Interviewer: How does the starting minibinder sit on its target, a Nitrospinota helicase, or possibly one domain of it?

Target: MPRVLKFKVNIETGKQGPNETVNFCFNNHKMPFENVIGSNESDAIFEGSFDVNSFAHSLTLVGPEKGKWDVEKVTVDYECEGEEPYVVKWGAVTLDETTEMNLWQDPPAPMFDV

Starting design: SLLIRRKFYRAFKRLARLMAKDPKTQFASVLGFISDSFKEHLEHAFEEAARKKKSRKELNKAIDEVYEWSYKKLEKALKSYLKDKKAKGLLNN

Predicted complex (target, then binder):
């Protein structure tokens, strides 16, 4: 189980943008992003990060409190202890107040067997 | 050292008192995150010391490091909470 030092997101919002505080849920703790640039308004780009320095059990993007959020693309930059930085991309999903989107993926295996 | 450990407990207690008076704040979960992270890192430090047969001095250094960055995380959480509360309080005046 890797220790995540920090992660950074870039989130592209489609037509339905709730324009709310953007939260993630790490190890069942719902928290707002830090170092926020932009918003989750309609057709906007949101960037945020969090200095975690903790062992990853789960990580999700939390749906809006009201209405719907058309998430078109999420790019996550992970920095894990003892690993090379890596990027995970997630496709489109529409979130609401009852849903969350998985952001977590373990570091990739070494690329020796191409 | 005993100094960083005292700083941690004092800061934790202060933030816990604030969250008790403001239980609906989004920062209540941040305190829970710091508490769980602290416990897990402390356990990891003891387990790693046993596995690698670290000296008592090496173990105490690892423990102090867990206290230090947990304390720094508490300070950042407190600053963020007070900033958020000030912004909301200004809207009510």
């Amino acid at each position: 189980m890797p220790r995540v030092l920090k992660f950074k997101v870039n989130i592209e919002t489609g037509k339905q943008g709730p324009n709310e505080t953007v939260n993630f849920c790490f190890n069942n703790h719902k928290m707002p992003f830090e170092n926020v640039i932009g918003s989750n308004e309609s057709d906007a780009i949101f960037e945020g990060s969090f200095d975690v320095n903790s062992f990853a059990h789960s990580l999700t993007l939390v749906g809006p409190e009201k209405g719907k959020w058309d998430v078109e693309k999420v790019t996550v930059d992970y920095e894990c202890e003892g690993e090379e930085p890596y990027v995970v991309k997630w496709g489109a999903v529409t979130l609401d107040e009852t849903t969350e989107m998985n952001l977590w993926q373990d570091p990739p295996a070494p690329m020796f067997d191409v | 050292s005993l100094l960083i450990r005292r700083k941690f407990y004092r800061a934790f207690k202060r933030l816990a008192r604030l969250m008790a008076k403001d239980p609906k704040t989004q920062f209540a979960s941040v305190l829970g995150f710091i508490s769980d992270s602290f416990k897990e890192h402390l356990e990891h430090a003891f387990e790693e010391a046993a596995r690698k047969k670290k000296s008592r001095k090496e173990l105490n250094k690892a423990i102090d490091e867990v206290y230090e960055w947990s304390y720094k995380k508490l300070e950042k959480a407190l600053k963020s909470y007070l900033k958020d509360k000030k912004a909301k309080g200004l809207l009510n005046n």

Designer: Every structure and binding outcome here is computed, not measured. On the binder's second helix, Phe33 nestles among target Phe26, His29, Met31, Phe50, Val52 and Ser54. Binder Val30 rests on target Met31, while binder Glu40, His41 and His44 gather around the target's loop residue Phe55. The third helix adds contacts, including salt bridges from Lys76 to target Glu34 and Asp51.

Interviewer: Does Q26P with S80K raise, lower or preserve binding?

Designer: It raises predicted binding, making this variant the current lead. Proline gives up glutamine's contact with target Pro32, but Lys80, on the third helix, reaches target Glu34 for a salt bridge that serine lacked. That pairing may explain the gain, though neither mutation is tested alone.

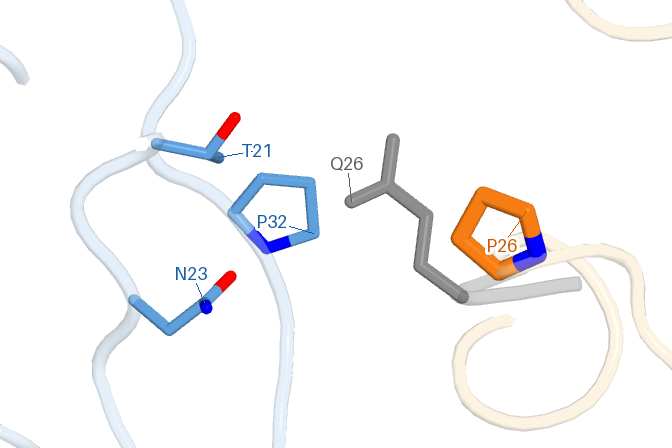
Q26P near target Thr21, Asn23 and Pro32, with the old side chain gray, the new one orange and target residues blue. Only one of the repeated predictions is pictured each time, with dashes for its possible hydrogen bonds; the description keeps to bonds found in a majority of the models.

Interviewer: Does binding survive G32A, E43A and K73M intact?

Designer: Yes, it is predicted to improve, and all three carry forward. Binder position 73 trades a hydrogen bond to target Asp51's backbone for packing against Phe50, which binder Phe33 stops touching. Methionine plausibly suits that aromatic surface. The alanines add no contacts but might steady the second helix.

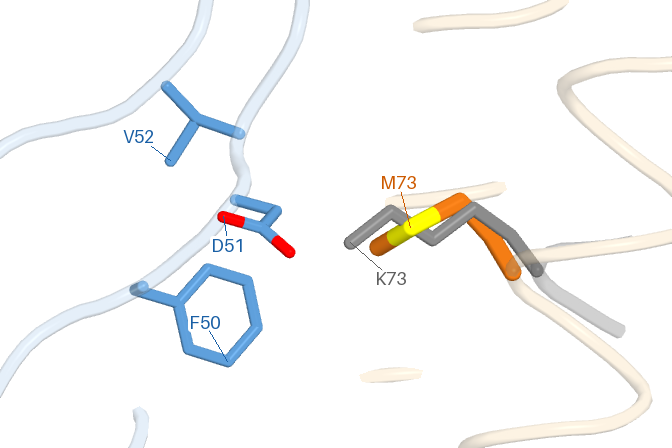
K73M beside target Phe50, Asp51 and Val52.

Interviewer: Is V30E with E40K an upgrade or a downgrade?

Designer: A large predicted downgrade, so the current lead stays. Binder Glu30 still meets target Met31, but brings negative charge close to Glu34. Binder Lys40 loses glutamate's hydrogen bond to target His57 and only grazes that loop. Either change could hurt.

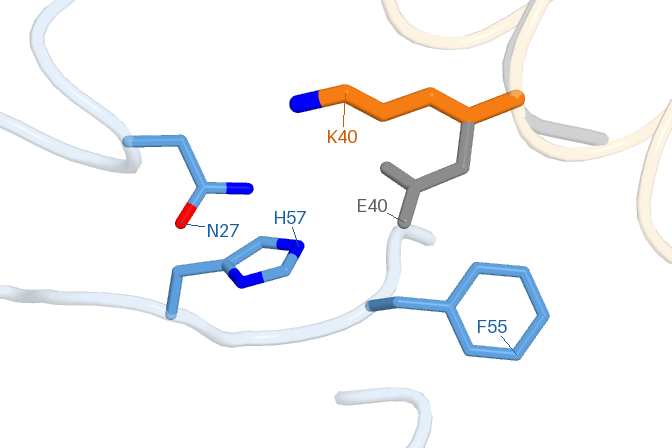
E40K beside target Asn27, Phe55 and His57.

Interviewer: Your verdict on E40D, H41A and K76R: tighter, looser or the same?

Designer: Much looser in the model, and none is kept. Binder Asp40 still hydrogen-bonds to target His57 but loses glutamate's packing. Binder Ala41 gives up histidine's bond to the target's Asn53 backbone, and binder Arg76 bridges to target Asp51 but not Glu34. The shortened side chains probably leave the loop poorly held.

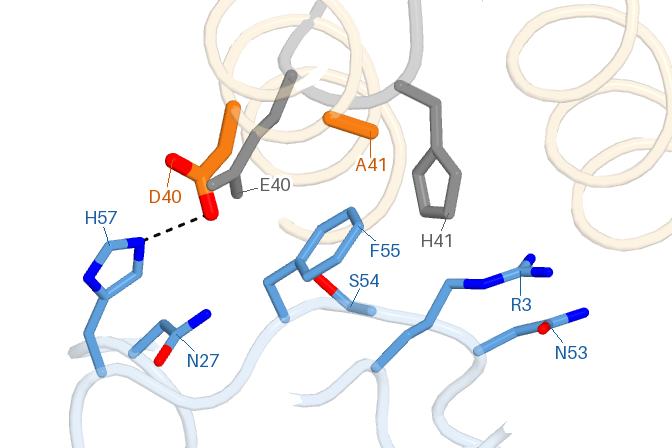
E40D and H41A near target Arg3, Asn53, Phe55 and His57.

Interviewer: Should I worry that K80H might wreck binding?

Designer: No, predicted binding is about the same, and the current lead keeps lysine. Histidine lies against target Glu34 as lysine does and hydrogen-bonds to it, so this acid seems to accept either partner.

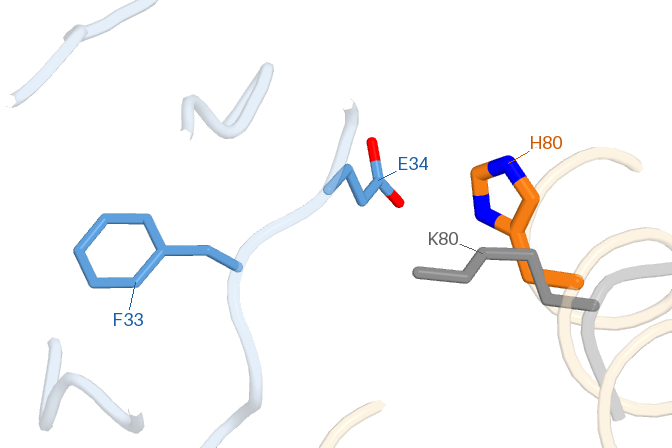
K80H beside target Phe33 and Glu34.

Interviewer: Sum up what E40H with K80R does to binding.

Designer: Essentially unaltered in the prediction, and neither is adopted. Binder His40 loses hold of target Phe55 and His57. Arginine, meanwhile, forms a salt bridge with target Glu34 and hydrogen-bonds to the backbone of target Pro32 and Phe33. A gain at one end may offset a loss at the other.

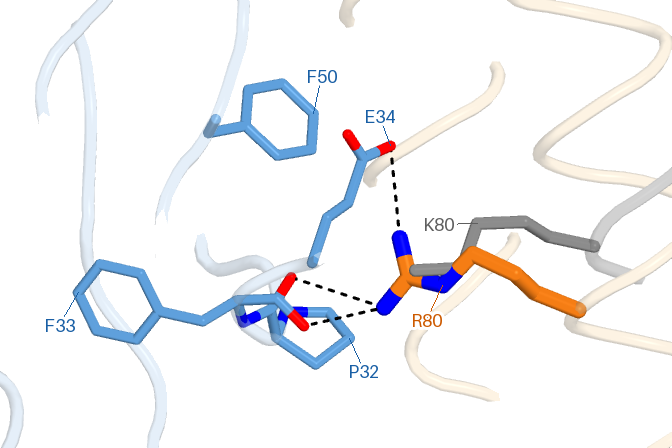
K80R near target Pro32, Phe33, Glu34 and Phe50.

Interviewer: Does F33A in the binder raise, lower or preserve binding?

Designer: It lowers predicted binding, so phenylalanine stays. Alanine still touches target His29 and Met31 but cannot reach Phe26, Val52 or Ser54. Neighbouring binder residues find new contacts, apparently without making up for the ring that fills this largely hydrophobic patch.

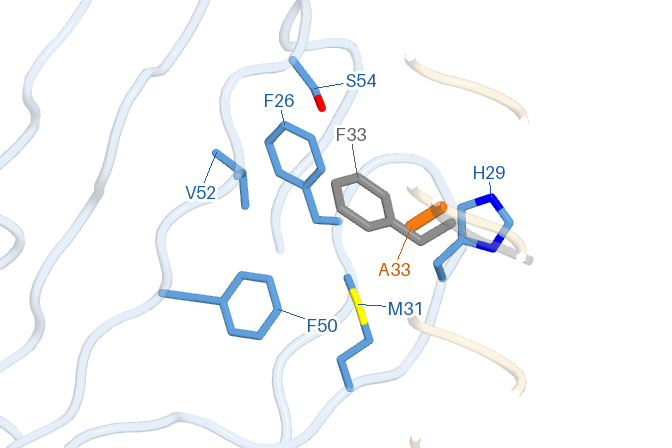
F33A among target Phe26, His29, Met31, Phe50, Val52 and Ser54.

Interviewer: Does binding survive A32I with E40H intact?

Designer: No, it is predicted to weaken sharply, and both are dropped. Isoleucine, like alanine, only brushes target His29. Binder His40 again lacks a stable contact, while binder His41 and His44 come away from target Phe55. Without Arg80 on the binder, losing glutamate may go uncompensated, though isoleucine could also contribute.

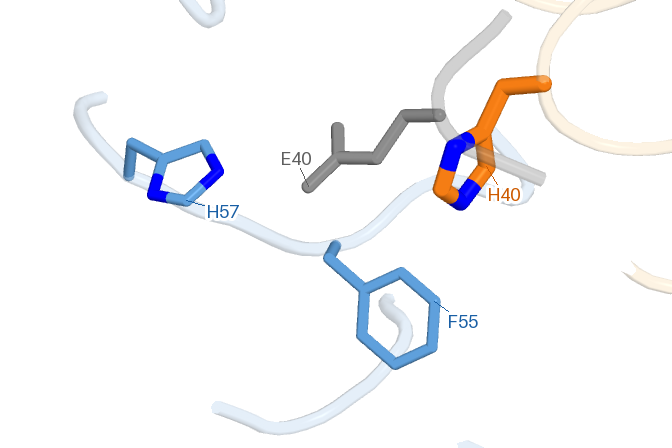
E40H beside target Phe55 and His57.

Interviewer: Is H41N an upgrade or a downgrade?

Designer: A predicted upgrade, and it becomes the current lead. Asparagine gives up histidine's packing against target Ser54 and Phe55, keeps the hydrogen bond to Asn53's backbone and adds one to Arg3. An amide can donate and accept at once, which seems to suit these partners.

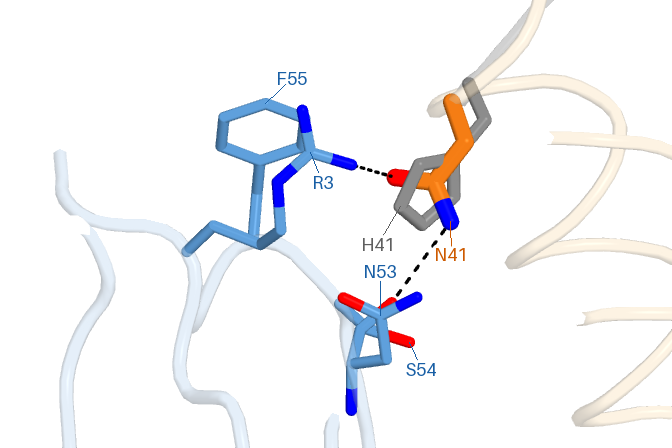
H41N among target Arg3, Asn53, Ser54 and Phe55.

Interviewer: Give a verdict on F27H, H44Y and W69V: tighter, looser or the same?

Designer: Tighter in the model, and all three join the current lead. Binder position 27 has no lasting contact either way. Tyrosine keeps histidine's packing on target Phe55 but loses its bond to Arg3. Valine, on the third helix, retains target Asn53 but not Val52. Elsewhere, binder Pro26 meets target Pro32, binder Met73 shifts from target Phe50 to Asn53, and binder Lys80 loses its salt bridge. These exchanges don't clearly explain the gain.

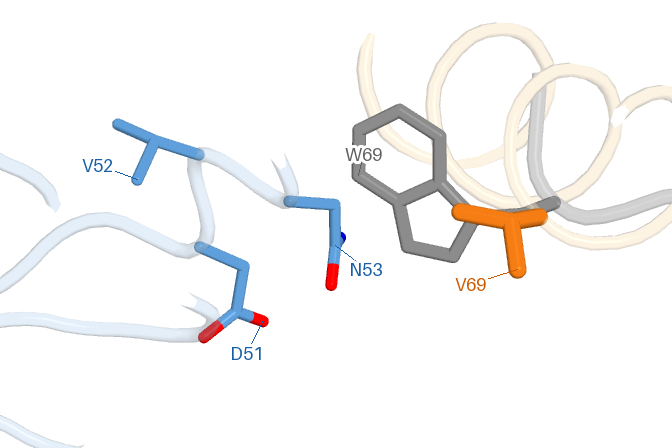
W69V beside target Asp51, Val52 and Asn53.

Interviewer: I'm worried A32R might wreck binding. Should I be?

Designer: No, it is expected to leave binding about where it is, and alanine stays. Both side chains merely skim target His29, suggesting that this second-helix position has room but little to grip.

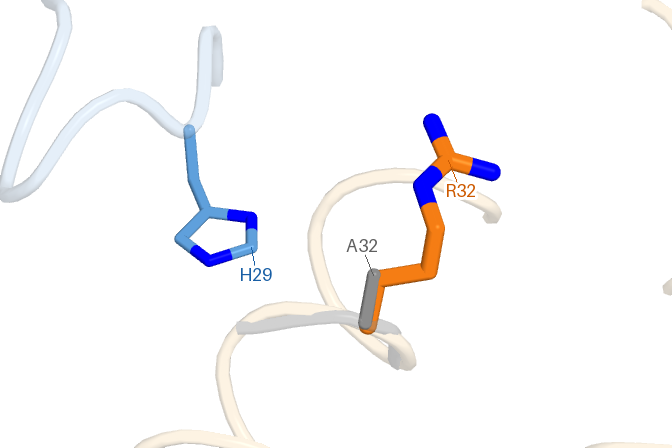
A32R beside target His29.

Interviewer: How would you summarise the effect of A11L?

Designer: Predicted binding is essentially unaltered, and the mutation is not kept. This position lies on the first helix, where neither alanine nor leucine engages the target.

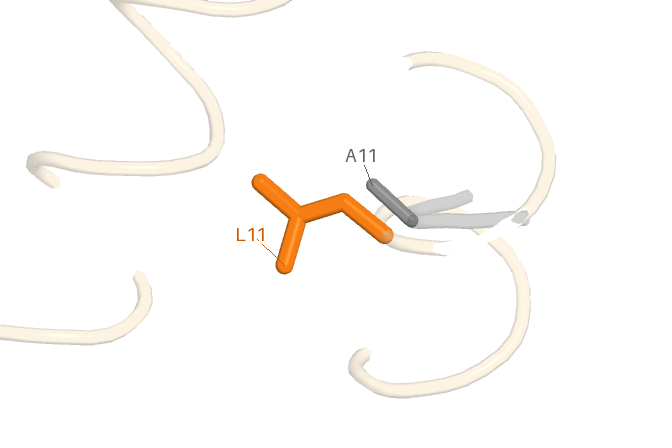
A11L, with no target residue close enough to be drawn.

Interviewer: Does V30A with N41S raise, lower or preserve binding?

Designer: It greatly lowers predicted binding, so the current lead stands. Alanine hardly reaches target Met31, where valine packs. Serine keeps a hydrogen bond to target Arg3 but loses asparagine's packing there and its bond to Asn53's backbone. Both replacements may be too short, though their effects can't be separated.

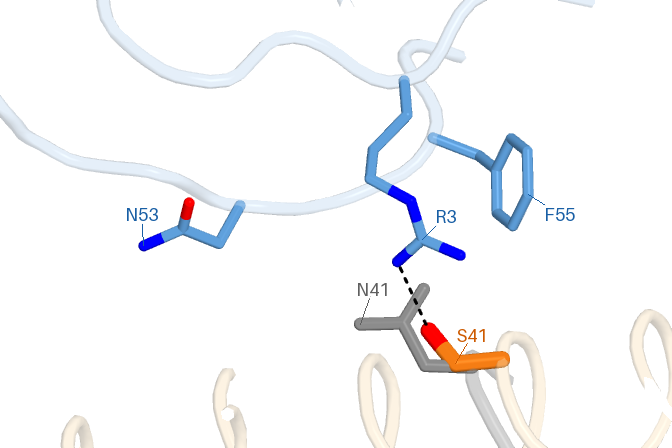
N41S near target Arg3, Asn53 and Phe55.

Interviewer: Does binding come through F33Q, E40D and M73I intact?

Designer: No, it is predicted to weaken severely, and none is kept. The binder cannot be placed reliably, so its new contacts are unknown. Replacing its central aromatic ring with a polar amide is a plausible cause, but the residues facing target His57 and Asn53 change too.

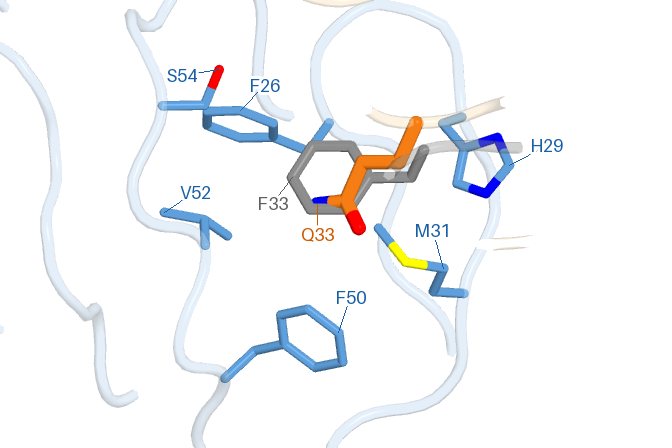
F33Q with target Phe26, His29, Met31, Phe50, Val52 and Ser54.

Interviewer: Is the variant with F33V, E40I and V69T an upgrade or a downgrade?

Designer: A large predicted downgrade, also set aside. Its position on the target is too uncertain to read contacts from. In principle, valine lacks phenylalanine's reach, isoleucine cannot replace glutamate's hydrogen bond to target His57, and threonine adds polarity beside target Asn53. Which matters most is unresolved.

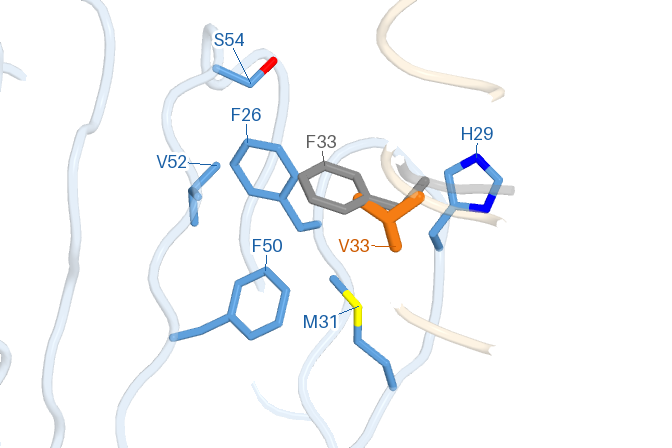
F33V with target Phe26, His29, Met31, Phe50, Val52 and Ser54.

Interviewer: Your verdict on N41D: tighter, looser or the same?

Designer: Much looser in the prediction, so asparagine stays. Aspartate gains a salt bridge with target Arg3 but loses the bond to Asn53's backbone, and binder Ser37 and Met73 also let go of that residue. Although similar in size, aspartate lacks asparagine's hydrogen-bond donor, which seems to matter more here than charge pairing.

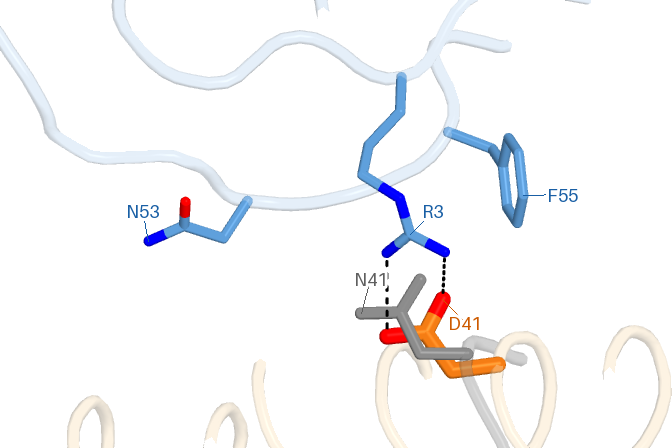
N41D near target Arg3, Asn53 and Phe55.

Interviewer: Which design comes out best overall?

Designer: The one carrying Q26P, F27H, G32A, H41N, E43A, H44Y, W69V, K73M and S80K. It is predicted to bind far better than the start, with a confidently modelled interface.

Final design: SLLIRRKFYRAFKRLARLMAKDPKTPHASVLAFISDSFKENLAYAFEEAARKKKSRKELNKAIDEVYEVSYKMLEKALKKYLKDKKAKGLLNN

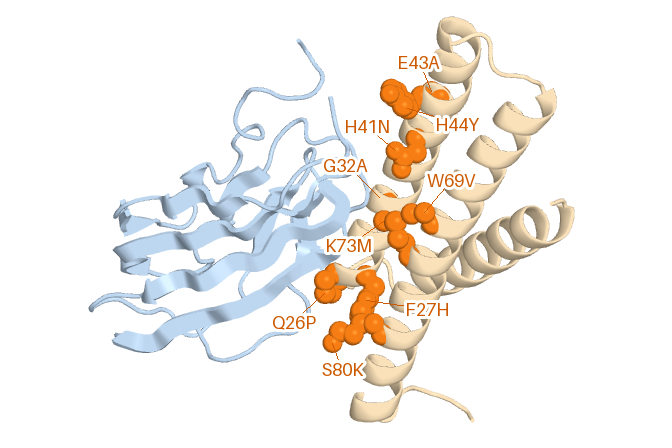
The final complex, with the target pale blue, the binder pale orange and side chains that differ from the start as orange spheres.

Interviewer: What does this target want from a binder?

Designer: The predictions favor a second helix that combines hydrophobic packing with well-placed hydrogen bonds. That means a large aromatic at binder position 33 for the patch around target Phe26, Met31 and Phe50, with valine at 30 alongside. Facing the loops, they favor glutamate at 40 for target Phe55 and His57, and a neutral amide at 41 linking target Arg3 and Asn53. Binder Asp36 and Ser37 add hydrogen bonds and Tyr44 adds ring packing, though their separate contributions are untested.

On the third helix, the favored design has nonpolar side chains at 69 and 73 against target Asn53, and lysine at 76 pairing with target Glu34 and Asp51. Binder positions 11, 32 and 80 tolerate the single mutations tried. The clearest things to avoid are shrinking binder Phe33 and putting an acid at 41. Combined mutations also argue, less directly, against charging or shrinking Val30, shortening the side chain at 41, or replacing Glu40 without a compensating contact.